# Designing a minibinder against cyclic pyranopterin monophosphate synthase

The target was cyclic pyranopterin monophosphate synthase, from Alphaproteobacteria.

Target sequence: MNKKNFTHLDKSKSPQSVDVSNKKASLRTASAQGIIKFNNKSFQKILNLKSKKGDIIGVAVIAGIMAAKKTSDLIPLCHNIPIDDVKIKILTQKSSNSFKLICSVKTFAKTGVEMEALTGVTIACLTIYDMCKSLDKKASVEEIKLLKKSGGKSGEFTT

Starting binder: GLDIKVSKNDDGDLITEFTMPVPGEYGDPLAEELIEIFKNGDYENGEDKLDKVYEEVMKEVDDEELKKQVKEFLESAKEMVRIFKANQ

Here is the predicted structure of the unmutated complex.
């Protein structure tokens, strides 16, 4: 048995406020993606709703921002992290009858924001699903995953 | 601040990118009203509706820094309404 694994496992299994209270705040970023797919007929209707197209995108963006803010209310092990900015990119992918969404979160904090990015993109996709479900009852949300994160290296304690 | 960028990739896919401040502690009612404006497509009256919600929120806020946060989100929300109104 490796002595390093035994020692680090003991320390890493003590997730109390001590680890967070000893960390320096730093710039934290994370990005996550999700895809919502439709059948071709439904997607063409969504694209041709001239007066409604922006409504769907706008609602999804705002819902995603609110979800990222409220992540600690939904994900029990997440700390409440004040978030500075949320960026939501939406790619209208005509060849695959889909929207690809990317939620990017940035803040100055002691812990990472990957769960906030994942929650934001997931709710944004679900919002599009809800608004479009009368057009396509077989629409699907797919490929929800973390793309990247940065900042807040654990080894930066007053080392 | 609000920032909206529109572009196309090499495949011709439309890319829309929204950067927006989070509504903050007292800003949830403004974000909820913005959602309703977009759901109904009522951009013509949207700024007035946001101003009315703002006035009600400000009755509950005493802290000057919190007042600034609510005001900054209000201005971002109104700008979003103006942009979508102009693209009708």
């Amino acid at each position: 048995m490796n002595k390093k694994n035994f020692t680090h496992l003991d320390k890493s299994k003590s997730p109390q406020s001590v680890d967070v209270s000893n960390k320096k705040a730093s710039l934290r970023t994370a990005s996550a993606q999700g895809i919502i797919k439709f059948n071709n007929k439904s997607f063409q209707k969504i694209l041709n709703l001239k007066s409604k197209k922006g409504d769907i995108i706008g609602v999804a963006v705002i819902a995603g921002i609110m979800a990222a803010k409220k992540t600690s209310d939904l994900i029990p092990l997440c700390h409440n992290i004040p978030i500075d900015d949320v960026k939501i990119k939406i790619l209208t992918q005509k060849s695959s009858n889909s929207f690809k969404l990317i939620c990017s979160v940035k803040t100055f904090a002691k812990t990472g924001v990957e769960m906030e990015a994942l929650t934001g993109v997931t709710i944004a996709c679900l919002t599009i699903y809800d608004m479009c479900k009368s057009l396509d009852k077989k629409a699907s949300v797919e490929e929800i995953k973390l793309l990247k994160k940065s900042g807040g290296k654990s080894g930066e304690f007053t080392t | 601040g609000l920032d909206i960028k529109v572009s196309k990739n090499d495949d011709g896919d439309l890319i829309t990118e929204f950067t927006m401040p989070v509504p903050g502690e007292y800003g949830d009612p403004l974000a909820e009203e913005l959602i309703e404006i977009f759901k109904n497509g009522d951009y013509e009256n949207g700024e007035d509706k946001l101003d009315k919600v703002y006035e009600e929120v400000m009755k509950e806020v005493d802290d000057e820094e919190l007042k600034k946060q609510v005001k900054e989100f209000l201005e971002s929300a109104k700008e979003m309404v103006r942009i979508f109104k102009a693209n009708q």

None of these binders was made or tested; all structures and binding effects are computed predictions.

## The first helix and the pairing strand

The first step was P21G+F38L. The binder's Pro21 grazed the target's Ile65, Asp84 and Asp85, while Phe38, in its first helix, lay against target Gly58. Applied to the starting design, the pair strongly disfavored predicted binding. Leu38 reached target Gly58 and Val59, but binder Val22 and Pro23 lost contacts. Glycine may have loosened that stretch, or leucine may have covered the target's helix less well.

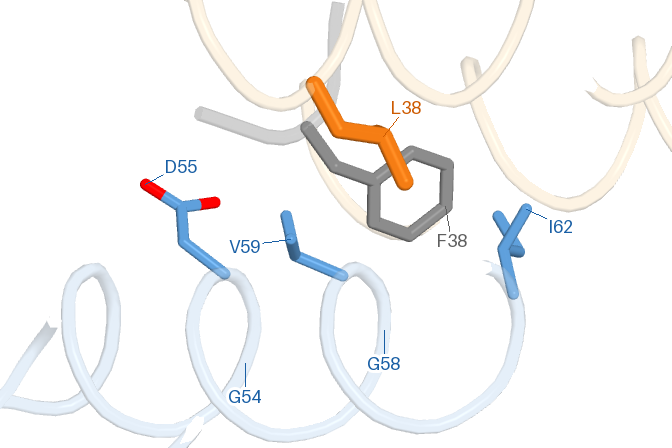
F38L near target Gly58 and Val59, with the old side chain gray, the new one orange and target residues blue. Only one of the repeated predictions is pictured each time, with dashes for its possible hydrogen bonds; the text goes by what most predictions agree on, which may be fewer bonds.

Next came D13S+E25S. Asp13, on the binder strand that paired with the target, rested against target Thr92 and Gln93; loop residue Glu25 skimmed target Lys69. The modelled interaction suffered. Ser13 only brushed Thr92, perhaps too short to support this end of the strand.

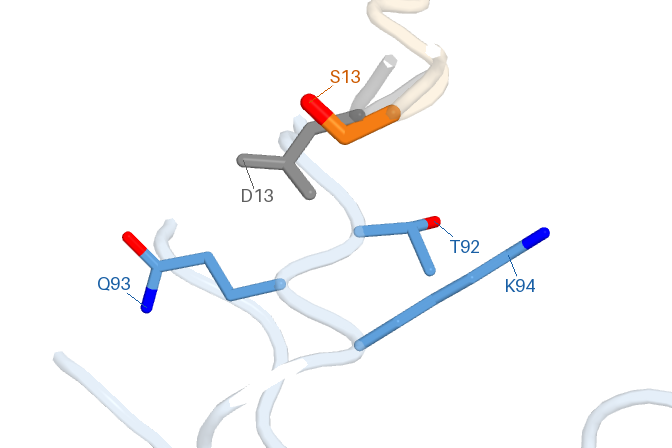
D13S beside target Thr92, Gln93 and Lys94.

M20E+E25R changed Glu25 again, along with binder Met20, which touched target Ile65 and shared a backbone hydrogen bond with target Val86. This was a large loss for predicted binding. The variant could not be placed reliably on the target. A charge against greasy Ile65 is probably costly, and arginine might also repel Lys69.

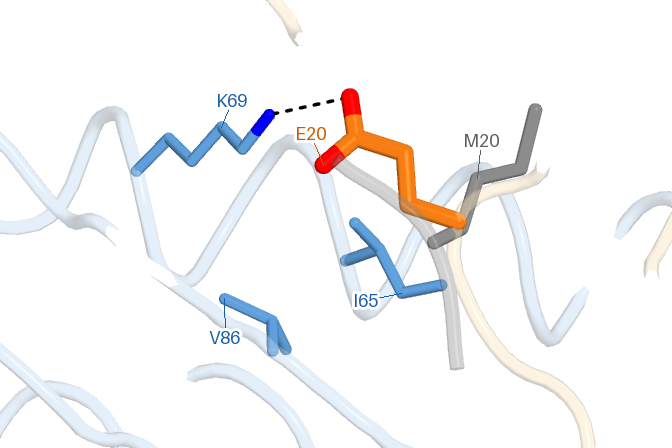
M20E with target Ile65, Lys69 and Val86.

In T16V+F18V, both binder residues already made backbone hydrogen bonds, Thr16 to target Ile90 and Phe18 to target Ile88. The ring also touched target Ile57, Val61 and Ile90. Once these changes were made, the predicted interaction was strengthened, and this became the best design so far.

Both backbone bonds survived. Val16 picked up Ile57, while Val18 kept only Val61 among the ring's neighbors. New hydrogen bonds joined binder Asp13 and Val22 to the backbones of target Lys94 and Asp84, respectively. Valine favors strands and suits a hydrophobic surface, so the pair may have seated the whole strand better.

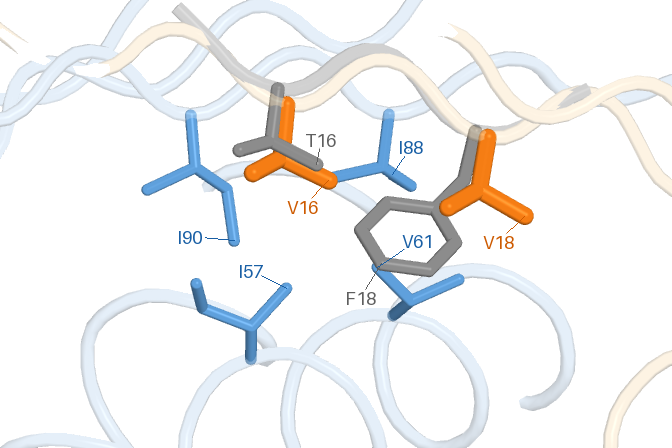
T16V and F18V facing target Ile57, Val61, Ile88 and Ile90.

## The helical face and its neighbors

F38R+K39H replaced the binder residues lying against target Gly58 and Val59. I'd call it a heavy loser for predicted binding. No convincing bound arrangement emerged. Glycine leaves a flat patch on a helix, which plausibly suits an aromatic ring better than a charged arginine.

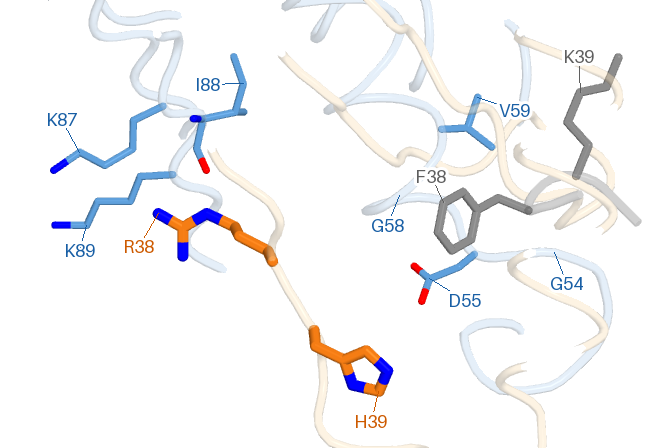
F38R and K39H, overlaid on the earlier design's pose, near target Gly58 and Val59.

The next step was D28Y+F84Y. Binder Asp28 touched target Met66 and formed salt bridges with Lys69 and Lys70; binder Phe84 had no consistent contact in this design. Applied to the best design so far, the changes strongly disfavored modelled binding. Tyr84 reached target Gly54 and Tyr28 leaned on Lys70, but the salt bridges vanished, along with contacts from binder Pro23 and Gly24. Removing the acid beside those lysines is the likelier cause.

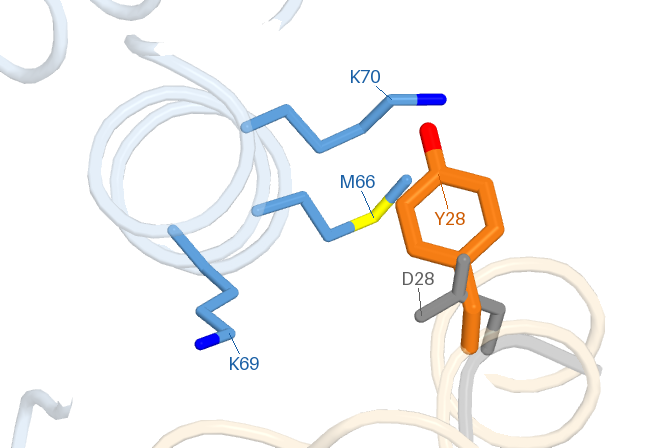
D28Y beside target Met66, Lys69 and Lys70.

M20Q+F84V revisited binder Phe84 and Met20, the latter now nestled against target Ile62 and Ile65. The predicted interaction suffered badly, with no dependable placement of the binder. Glutamine is uncharged, so together with the glutamate result this suggests that polarity itself fits poorly at position 20, though both variants carried another change.

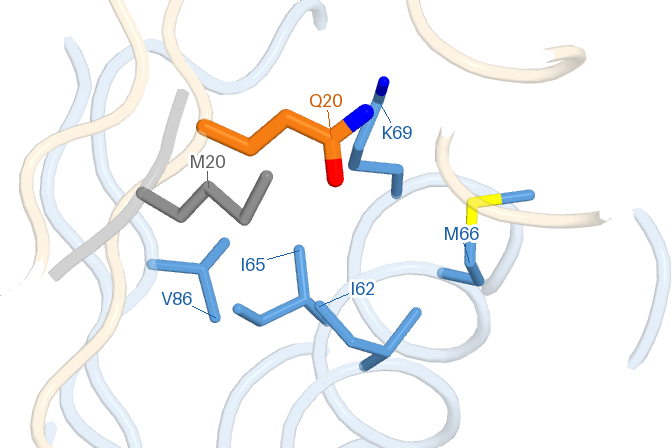
M20Q among target Ile62, Ile65, Met66 and Val86.

## Along the strand and its flanking loops

L14N+A31S altered binder Leu14, backbone-bonded to target Thr92, and Ala31, which touched target Met66. It was a loss for predicted binding. Both contacts persisted, but binder Pro23 and Asp28 came away from Met66. Serine may suit that nonpolar patch less well than alanine.

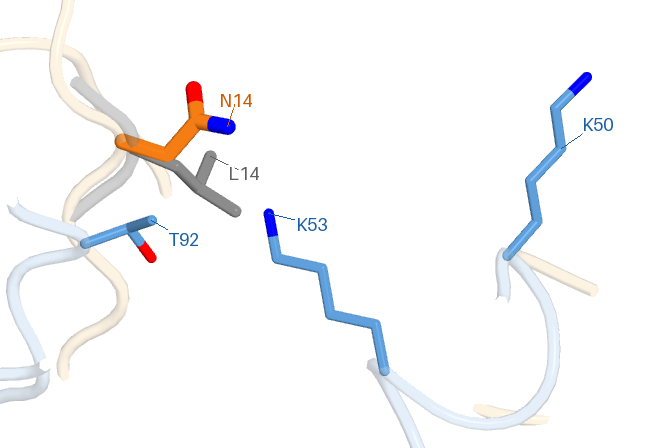
L14N near target Lys50, Lys53 and Thr92.

L14W+V22Q paired another change at Leu14 with one at binder Val22, which touched target Lys69 and Ile83 and bonded to the backbone of Asp84. Once they were made, the modelled interaction was undermined. Trp14 kept its backbone bond. Gln22 gained contact with target Val86 and a hydrogen bond to the backbone of Ile65, but lost the Asp84 pairing, possibly a poor trade.

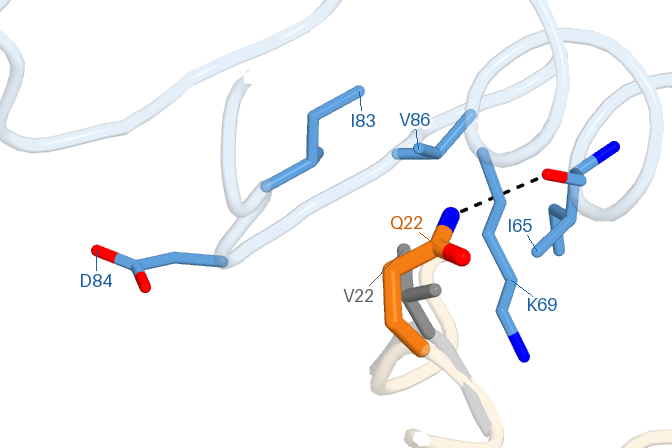
V22Q among target Ile65, Lys69, Ile83, Asp84 and Val86.

N9E+L14G removed the Leu14 side chain and replaced binder Asn9, which lightly touched target Leu91. I'd call this a loser for predicted binding. Glu9 made no lasting contact, while Gly14 still bonded to Thr92. That bond survived asparagine, tryptophan and glycine alike, so it explains none of these losses; leucine might help hold the strand in shape.

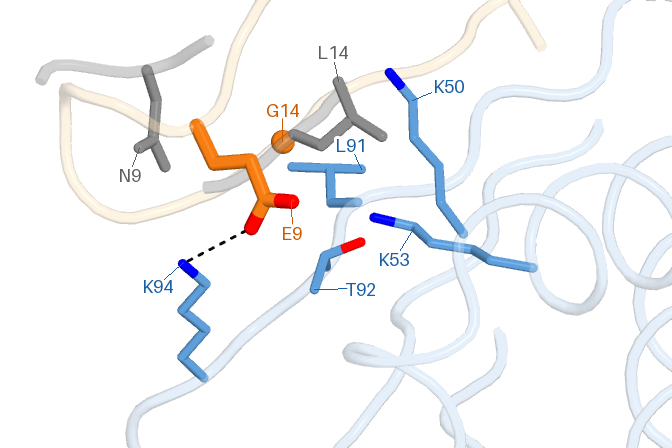
N9E and L14G near target Leu91, Thr92 and Lys94.

Then came E17V+L34F. Binder Glu17 lay against target Lys89, and Leu34 against target Ile62. The pair strongly disfavored computed binding. Val17 touched target Lys87 and Lys89 but could offer them no opposite charge. Phe34 still met Ile62, whereas binder Met80 lost it, suggesting that the larger ring crowded the packing.

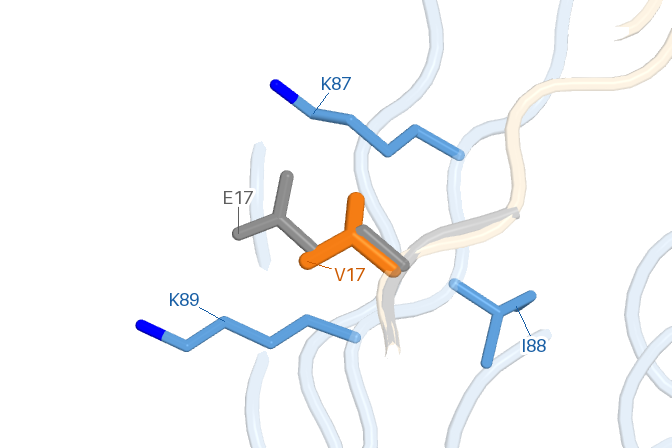
E17V across from target Lys87, Ile88 and Lys89.

## The periphery

Y26P+L66E changed a binder loop residue and one in its third helix, neither in regular contact with the target. The predicted interaction was essentially unaffected, and the changes were not kept. Both new residues also stayed clear of the target, which probably explains the tolerance.

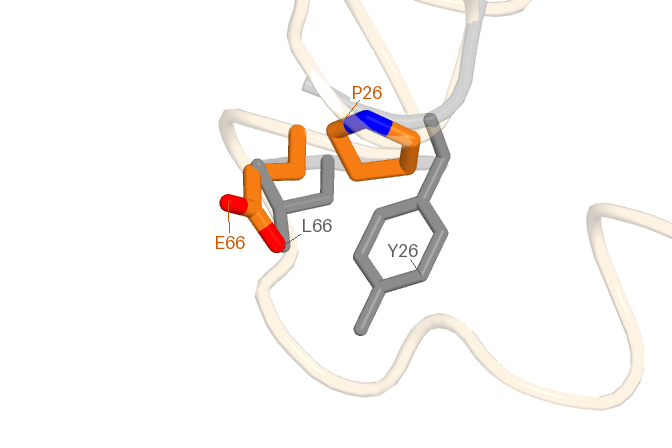
Y26P and L66E, with no target residue near enough to draw.

In T19V+E25L, binder Thr19 had rested on target Lys87, with Glu25 just reaching Lys69. The step was binding-neutral in the prediction and was not carried forward. Valine, shaped much like threonine, kept the contact, and Leu25 remained marginal. Binder Glu17 gained a salt bridge to Lys87 without any evident overall benefit.

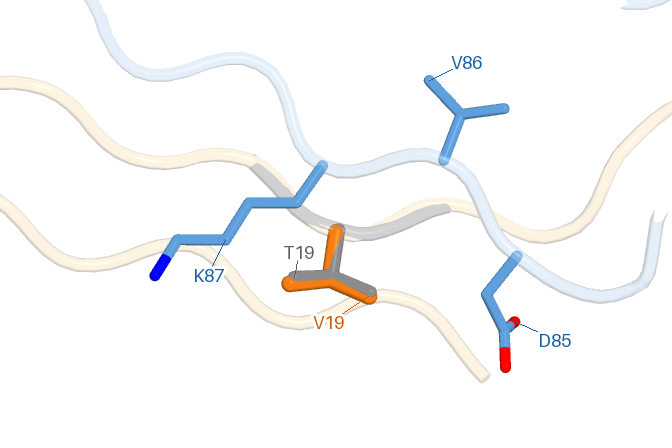
T19V beside target Asp85, Val86 and Lys87.

## The binder's tail and the target's helix

D11N+Q88F changed binder Asp11, in a loop, and Gln88, at the C-terminus; neither had a stable target contact. With these in place, the predicted interaction was strengthened, and this became the best design so far.

Asn11 stayed off the target, but Phe88 settled against target Lys53, Gly54 and Ile57. Binder Gly1 also gained a hydrogen bond to target Asp85, and Leu14 engaged Thr92 more closely. Added hydrophobic coverage seems the likeliest reason, although neither change was tried alone.

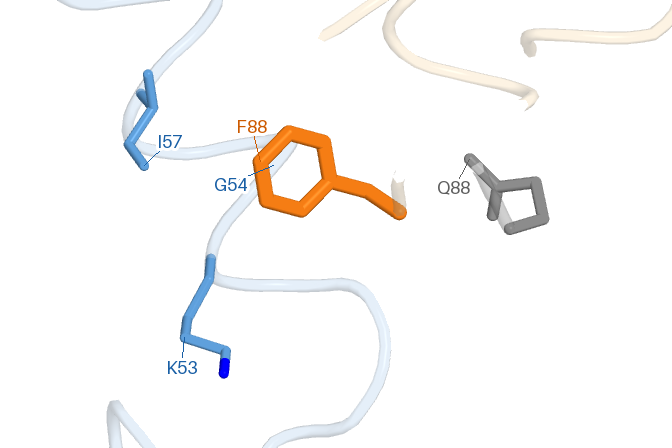
Q88F near target Lys53, Gly54 and Ile57, with the old binder overlaid on the new pose.

V22L+M80N replaced binder Val22, still paired with target Asp84, and Met80, which sat against target Val61 and Ile62. I'd call it a major loser for predicted binding. Leu22 added contacts with target Ile65 and Val86 but, like glutamine, lost the Asp84 bond. Asn80 hardly reached Ile62, and the binder's Glu17 salt bridge disappeared. A short polar residue probably left the hydrophobic patch poorly covered.

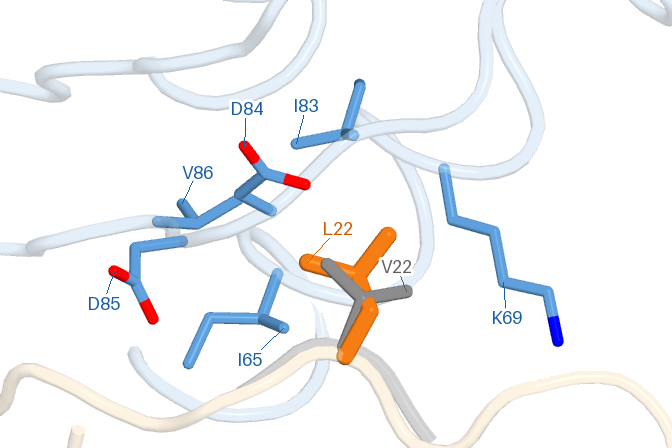
V22L among target Ile65, Lys69, Ile83, Asp84 and Val86.

L66E+F88L changed the binder's noncontacting Leu66 and its Phe88, which covered target Lys53, Gly54 and Ile57. Applied to the best design so far, it left predicted binding about the same and was not kept. Glu66 stayed away from the target, and Leu88 touched only Gly54. The ring's wider reach therefore appears dispensable.

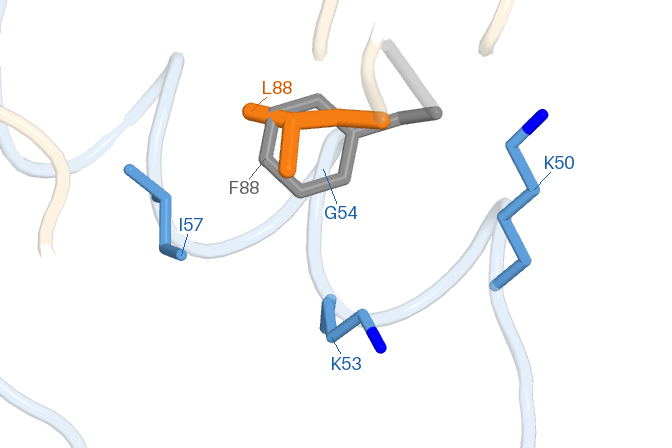
F88L near target Lys53, Gly54 and Ile57.

## What this target wants

The best design overall carried T16V+F18V and D11N+Q88F. It was predicted to bind far better than the start, with a confidently modelled interface.

Final binder: GLDIKVSKNDNGDLIVEVTMPVPGEYGDPLAEELIEIFKNGDYENGEDKLDKVYEEVMKEVDDEELKKQVKEFLESAKEMVRIFKANF

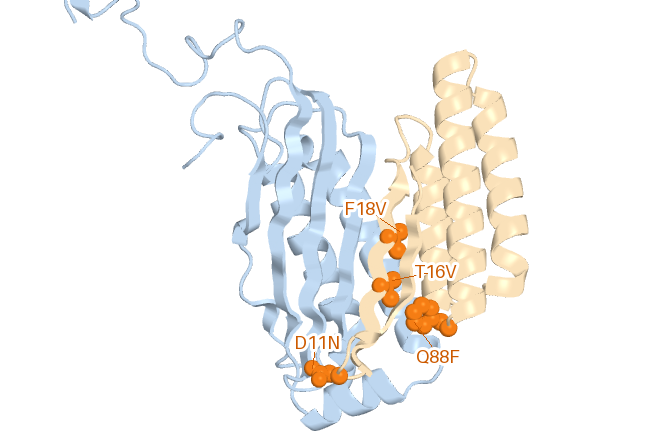
The final complex, with the target pale blue, the binder pale orange and side chains that differ from the start as orange spheres.

Because changes came in pairs, the preferences at single positions are inferences. The predictions favor a binder strand whose backbone pairs with the target from Asp84 to Thr92, with valines at binder positions 16, 18 and 22, leucine at 14 and hydrophobic methionine at 20.

Over the target's helix, they favor fitted nonpolar side chains: binder Ala31 at Met66, Leu34 and Met80 at Ile62, Phe38 at Gly58, and phenylalanine or leucine at position 88 near Gly54. Around the rim they favor acids, particularly binder Asp28 facing target Lys69 and Lys70, and more tentatively Asp13 and Glu17.

They argue against polar residues at binder positions 20, 38 and 80, extra bulk at 22 or 34, and glycine at 14 or 21. Positions 19, 26 and 66 appeared more forgiving.